Interviewer: How does a nanobody grip a largely helical surface where greasy side chains lie among charged and polar ones, which are costly to bury without partners? That is the problem at this site on the MTTase N-terminal domain of the ribosomal protein uS12 methylthiotransferase RimO from Lawsonia intracellularis.

The target sequence is: LRCHAISLGCPKNRVDTERLLGSLGIPLTFIDYPNNADFVFINTCSFIHTAVQESVNTILQLVADVEELSEKPFIIVAGCFVGRYGEKILKKDIPEVDLWLDNKEIESWNEQILLALN

The starting nanobody is: EVQLLESGGGEVQPGGSLRLSCAASGFLSLINLMSWYRQAPGKQREWVSTISPLGDTEYAESVKGRFTISRDNAKNTLYLQMSSLRAEDTAVYYCATLNLVTIRGRRQALDYWGQGTLVTVKP

Backbone model:
């Protein structure tokens, strides 16, 4: 599968993204753009106001970038931002994201991602 | 567009209490973040407290235990209960929100600010 990964915020988020994707147990090819990706993975940070703003605007920019593609990637957004708002709020305001992953449920992320992609 | 109006500022003795309110009118997205900031004369604006729509709160270390943020989602109103006030709490207090808006067909998160309300703690 082709993956476009975006990690926001601190080096811990990048390490968490690499650990998660390495643990999926499926062959992945990382690509630099969302075009031709099978899925996009955005790992977010939301400890302060500016991090929340950055997270929202990164998600919205990605959604806009893929909107006109004939083959849209599956969009996964994970991390602290998701836990702060909850899936119900997030789905209403940004319905274009296919899977929201709460940082409090990190132990089940692998299972949820594999189910959604299969 | 959202508009914010603060109220409840005034003069108070050291050790006293005040309750600030901020009424939000207009459109407020479900993804928002409401905050209090303050600016003392000659100082930079500083963050005081933040509350999410789910009620998660955060406080600056200087106000923990003395200030309580709350919100009424039905009225889109933000509150700050201030107690044990000190001279260093004297400032103009601003309400702020992060709000999702559509500008020329593009969605983005923008900051909106109130005009402020003055809190003076007498010497």
């Amino acid at each position: 599968l082709r993956c476009h990964a975006i990690s926001l915020g601190c080096p811990k988020n990048r390490v968490d993204t690499e650990r998660l994707l390495g643990s999926l147990g499926i062959p992945l090819t990382f690509i630099d753009y969302p075009n031709n990706a099978d899925f996009v993975f955005i790992n977010t940070c939301s400890f302060i106001h500016t991090a929340v703003q950055e997270s929202v605007n990164t998600i919205l920019q990605l959604v806009a970038d893929v909107e006109e593609l004939s083959e849209k990637p599956f969009i996964i957004v994970a991390g602290c931002f998701v836990g702060r708002y909850g899936e119900k709020i997030l789905k209403k305001d940004i319905p274009e994201v296919d899977l929201w992953l709460d940082n409090k449920e990190i132990e089940s992320w692998n299972e949820q991602i594999l189910l959604a992609l299969n | 567009e959202v508009q914010l109006l603060e109220s409840g500022g005034g003069e108070v003795q050291p050790g006293g209490s005040l309750r600030l309110s901020c009424a939000a009118s207009g459109f407020l997205s479900l993804i928002n973040l409401m905050s209090w900031y303050r600016q003392a004369p000659g100082k930079q604006r500083e963050w005081v407290s933040t509350i999410s729509p789910l009620g998660d709160t955060e406080y600056a270390e200087s106000v923990k235990g003395r200030f309580t943020i709350s919100r009424d989602n039905a009225k889109n109103t933000l509150y700050l209960q201030m107690s044990s006030l000190r001279a260093e709490d004297t400032a103009v207090y601003y309400c702020a929100t992060l709000n999702l808006v559509t500008i020329r067909g593009r969605r983005q998160a923008l900051d909106y600010w109130g005009q402020g309300t003055l809190v003076t703690v007498k010497p």

Designer: It has to match shape and polarity at once. All the structures and changes in binding discussed here come from computation, not measurement. Residues are numbered sequentially along each chain, without an antibody scheme.

Interviewer: What happens with P53W and A109N?

Designer: The predicted effect is strongly negative. In the starting binder, Pro53 in CDR2 rests against target Tyr85, while Ala109 in CDR3 touches target Val56 and hydrogen-bonds through its backbone to Gln53 and Asn57. The variant has no reliable docked arrangement. Either larger side chain might crowd the interface.

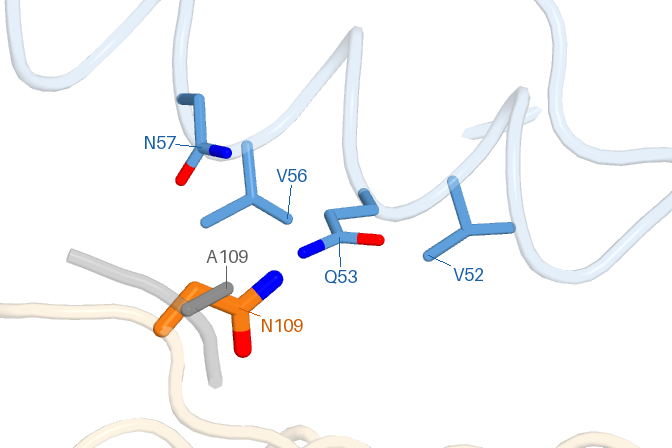
Binder substitution A109N, with the old side chain gray, the new one orange, and target Val52, Gln53, Val56 and Asn57 blue. Throughout, dashed lines are the polar contacts of just the one model drawn; the description keeps to bonds found in a majority of the models.

Interviewer: And L30D with L110M?

Designer: Computed binding goes down. Leu30 in CDR1 lies against target Ile89, Lys92 and Asp93. Aspartate forms a salt bridge to Lys92 but puts its negative charge near Asp93, which may outweigh that gain. Binder position 110 only grazes target Gln53 either way.

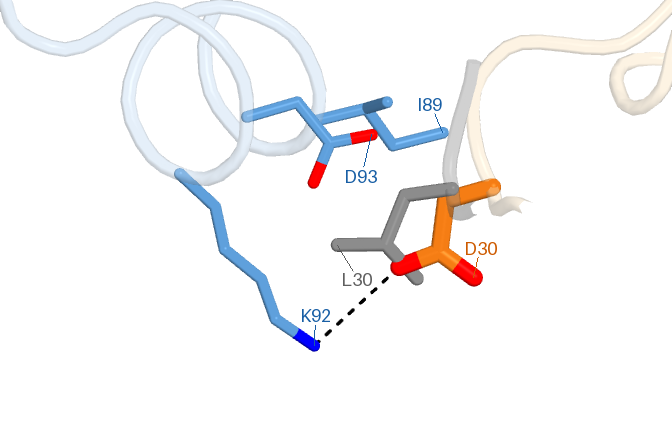
L30D beside target Ile89, Lys92 and Asp93.

Interviewer: What about L33W and R107V?

Designer: The modelled interface deteriorates sharply. Binder Leu33 normally contacts target His49 and Val52, and Arg107 in CDR3 lies along target Leu60 and pairs with Glu96. The variant cannot be placed with confidence, perhaps because of added bulk, lost charge or both.

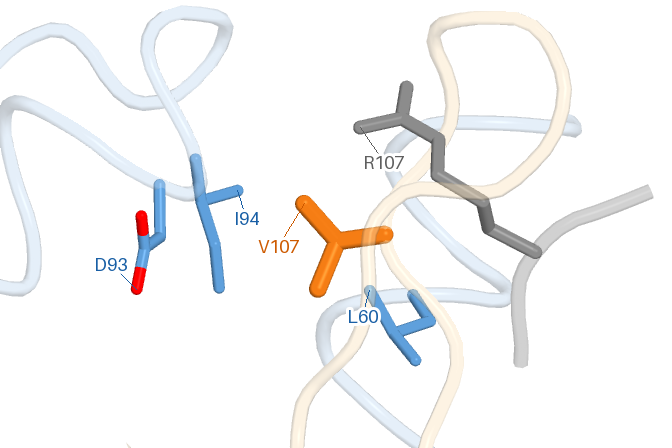
R107V with target Leu60, Asp93 and Ile94.

Interviewer: How do S29H and E58W fare?

Designer: They are predicted to be deleterious. Binder His29 gains a hydrogen bond to target Asp93, which serine hardly reaches. In CDR2, however, Trp58 merely leans on target Arg84, where glutamate makes a salt bridge. Losing that charge pair is a plausible cost.

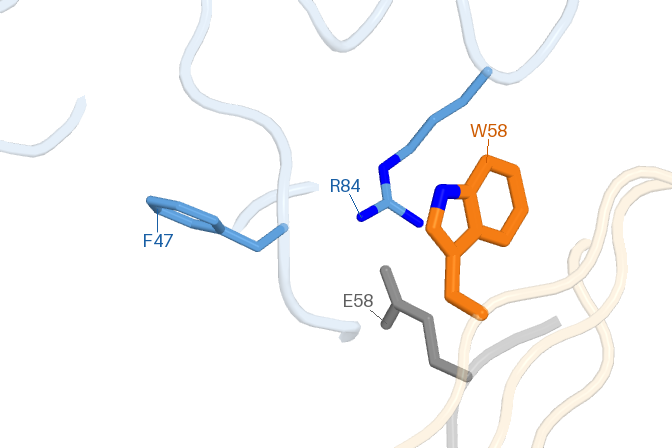
E58W beside target Phe47 and Arg84.

Interviewer: Still from the starting design, what do I31M and D56A do?

Designer: Computed binding goes up, making this the running best. Binder Ile31 sits among target Phe81, Tyr85, Leu90, Asp93 and Ile94. Methionine gives up Phe81 but adds Val56 and Ile89, so its flexible chain may suit this mostly hydrophobic patch. Binder Ala56 settles against target Arg84, which aspartate only brushes, and binder Ser35 and Tyr37 pick up target His49. Neither substitution can be credited alone.

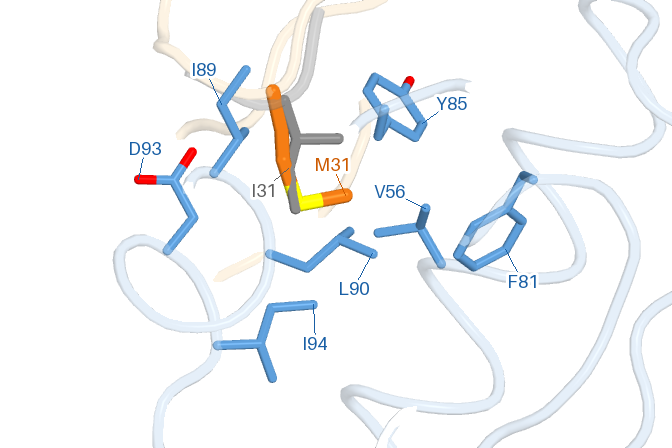
I31M among target Val56, Phe81, Tyr85, Ile89, Leu90 and Ile94.

Interviewer: On that background, what about M31N and A96S?

Designer: The predicted effect is large and negative. Binder Asn31 keeps only target Asp93, and the nanobody shifts. Binder Ser96 hydrogen-bonds to target His49, which alanine scarcely meets, but this apparently cannot repay the lost hydrophobic contacts.

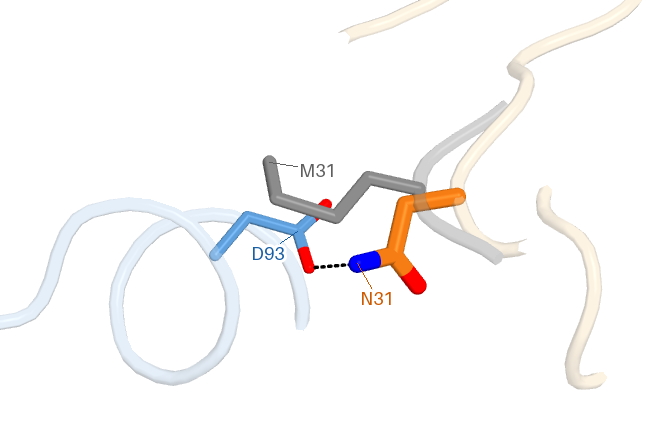
M31N with target Asp93.

Interviewer: And M31I with L54I?

Designer: The pair is predicted to be neutral, so the running best stays. Binder Ile31 loses target Val56 and Ile89 but holds the rest of the patch. In CDR2, Ile54 adds target Arg84 to leucine's contact with Tyr85. The effects may be small or may cancel.

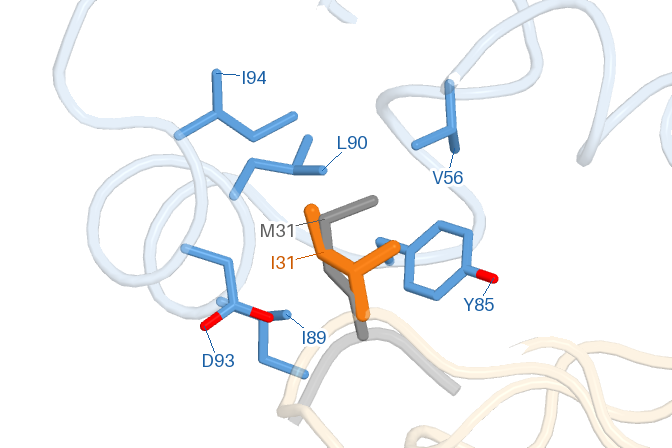
M31I among target Val56, Tyr85, Ile89, Leu90 and Ile94.

Interviewer: What if M31I comes with L110E?

Designer: Computed binding falls. Binder Ile31 gives up the same contacts, and binder Leu33 and Ser52 lose target Phe47. Since the previous variant tolerates isoleucine, suspicion falls on binder Glu110, but like leucine it only skims target Gln53, so its contacts offer no explanation.

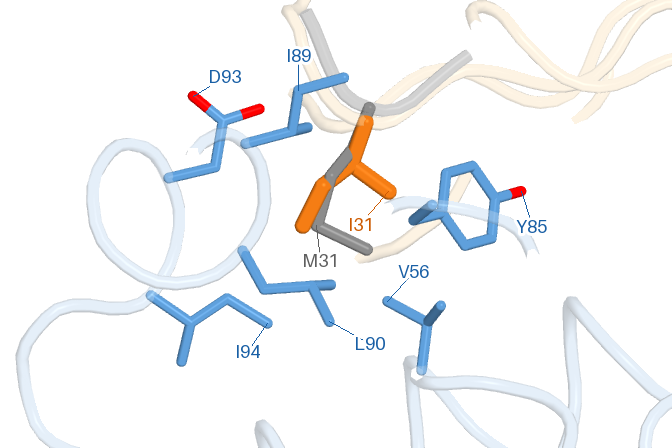
M31I with target Tyr85, Leu90, Asp93 and Ile94.

Interviewer: How about L30H with L54I?

Designer: The modelled interface improves, and both carry forward. In the design being modified, binder Leu30 contacts only target Lys92. Histidine keeps that and hydrogen-bonds to Asp93 through side chain and backbone. Binder Ile54 again spans target Arg84 and Tyr85. A polar partner for Asp93 plausibly helps, though neither substitution is isolated.

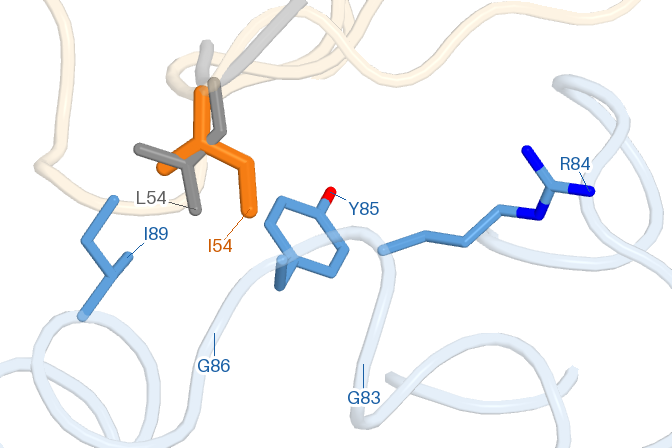
L54I beside target Gly83, Arg84, Tyr85, Gly86 and Ile89.

Interviewer: What comes of H30I and M31Y?

Designer: They are predicted to be deleterious. Binder Ile30 loses histidine's bonds to target Asp93 and finds no stable contact. Binder Tyr31 touches only target Ile89, where methionine spreads across the patch. Its rigid ring may fit poorly there.

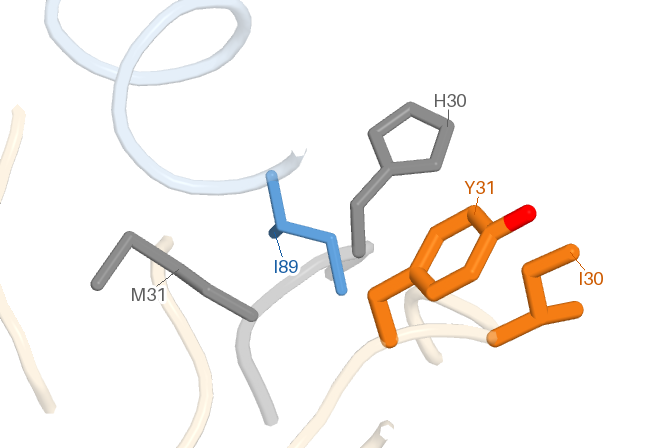
M31Y and H30I with target Ile89.

Interviewer: And H30R with A56D?

Designer: Computed binding is essentially unchanged, and neither is kept. Binder Arg30 replaces histidine's hydrogen bonds to target Asp93 with a salt bridge, and binder Asp56 adds one to target Arg84. Meanwhile, hydrogen bonds from binder Met31 to target Asp93 and binder Ser35 to target His49 disappear. Those losses, or the cost of stripping water from charges, may offset the new pairs.

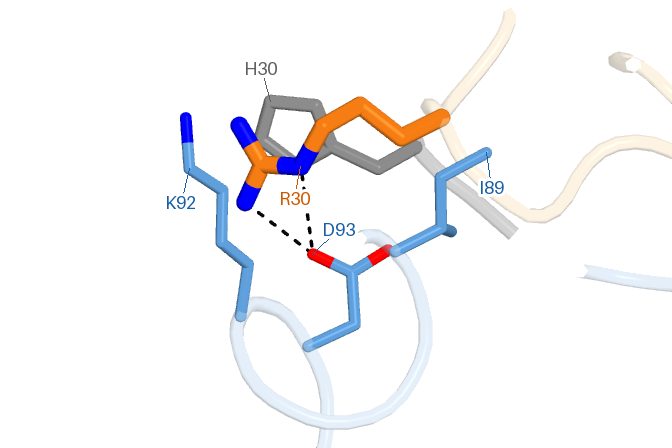
H30R beside target Ile89, Lys92 and Asp93.

Interviewer: What about M31I and R107Y?

Designer: The predicted effect is severely negative. No dependable bound arrangement emerges. Binder Arg107 ordinarily contacts target Leu60, bonds to the backbone of Asp93 and pairs with Glu96. Tyrosine cannot supply that charge, and M31I is milder in other pairings, so R107Y is the likelier cause.

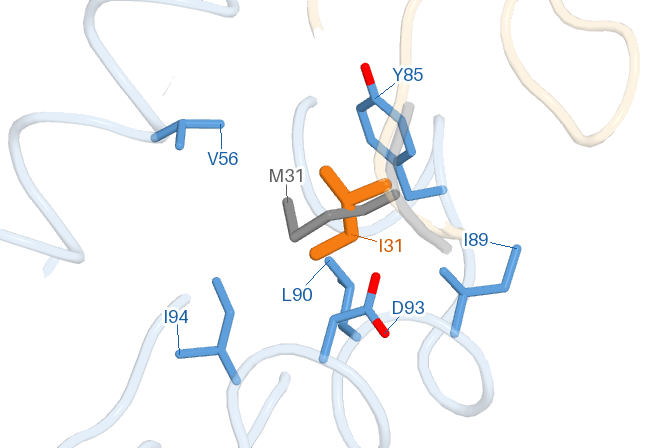
M31I amid target Val56, Tyr85, Leu90, Asp93 and Ile94.

Interviewer: How do L100I and Q108Y compare with the running best?

Designer: They are predicted to be slightly beneficial, and both are kept. In CDR3, Ile100 trades target Leu60 for Val56 while retaining Asp93, possibly a snugger fit for its branched shape. Binder Tyr108, like glutamine, only brushes target Asn57 and Leu60. The source of the small gain is uncertain.

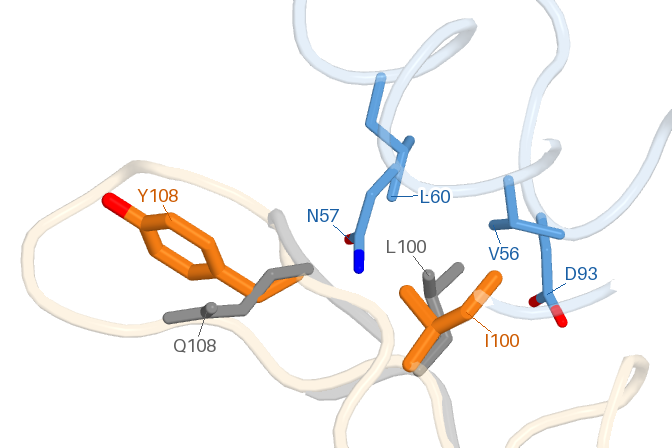
L100I and Q108Y with target Val56, Asn57, Leu60 and Asp93.

Interviewer: From there, what do M31I and S52T do?

Designer: Their predicted effect is neutral, leaving the running best in place. Binder Ile31 again loses target Val56 and Ile89. Binder Thr52 preserves serine's hydrogen bond to the backbone of target Arg84, while exchanging contact with Phe47 for Arg84 and Tyr85. It looks like an even trade.

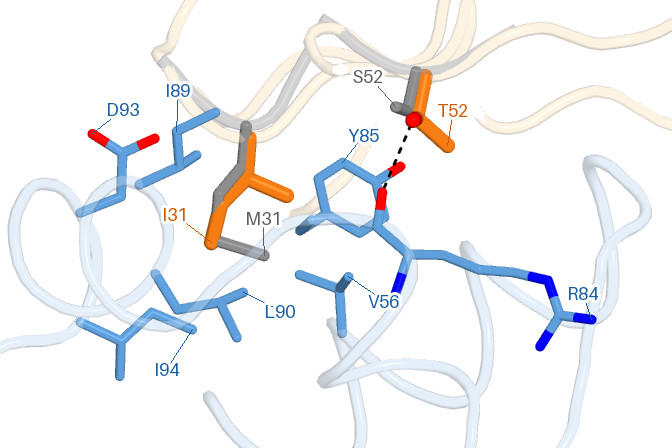
M31I and S52T with target Val56, Arg84, Tyr85, Ile89 and Asp93.

Interviewer: And M31V with R107L?

Designer: Computed binding drops steeply. The shorter binder Val31 loses target Val56, Tyr85 and Ile94. Binder Leu107 touches target Leu60 and Ile94 but forfeits arginine's bonds to Glu96 and the Asp93 backbone. Both reduced reach and lost charge could contribute.

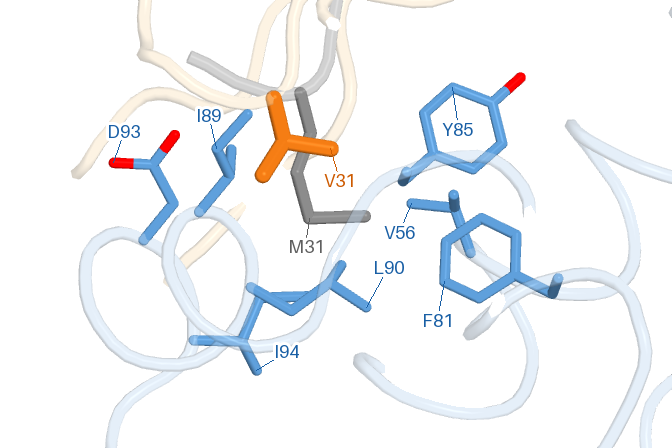
M31V among target Val56, Tyr85, Ile89, Leu90, Asp93 and Ile94.

Interviewer: What about S29N and A109H?

Designer: The predicted effect is probably negative, so they are set aside. Binder Asn29, like serine, hardly meets target Asp93. Binder His109 retains alanine's backbone bonds to target Gln53 and Asn57 and its contact with Val56. Binder Ile100 loses Val56, which might reflect crowding, but the contacts explain little.

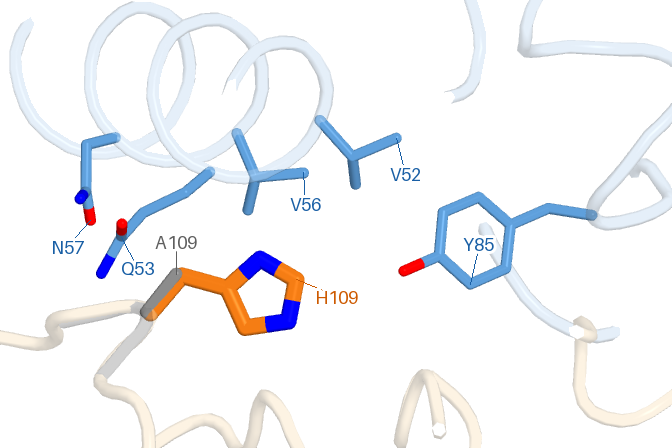
A109H beside target Val52, Gln53, Val56, Asn57 and Tyr85.

Interviewer: Which design is best overall?

Designer: The one carrying L30H, I31M, L54I, D56A, L100I and Q108Y. Its predicted binding is far better than the starting design's, and its interface is modelled with confidence.

Its sequence is: EVQLLESGGGEVQPGGSLRLSCAASGFLSHMNLMSWYRQAPGKQREWVSTISPIGATEYAESVKGRFTISRDNAKNTLYLQMSSLRAEDTAVYYCATLNIVTIRGRRYALDYWGQGTLVTVKP

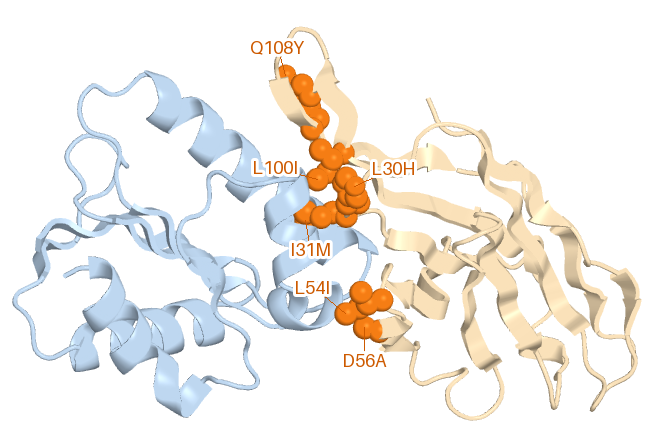
The whole final complex, with the target pale blue, the binder pale orange and side chains that differ from the start as orange spheres.

Interviewer: What does this target want from a binder?

Designer: In CDR1, the predictions favor a hydrophobic side chain at 31 that reaches target Tyr85, Leu90 and Ile94. Methionine serves, and isoleucine can be comparable. Next door at 30, they favor a hydrogen-bond donor or positive charge facing target Asp93, such as histidine or arginine.

In CDR2, the favored design surrounds target Arg84 and Tyr85 with Pro53, Ile54, a small hydroxyl-bearing residue at 52 and the negative charge of Glu58. In CDR3, it keeps Arg107 paired with target Glu96, an aliphatic residue at 100, and a small Ala109 whose backbone meets target Gln53 and Asn57.

The predictions argue against replacing binder Arg107, since every variant lacking it fares far worse. They also disfavor aspartate at 30, asparagine, valine or tyrosine at 31, tryptophan at 33, 53 or 58, and probably larger residues at 109. Because the substitutions come in pairs, each preference is an inference. Together they favor covering the hydrophobic patch while giving the charges around it suitable partners.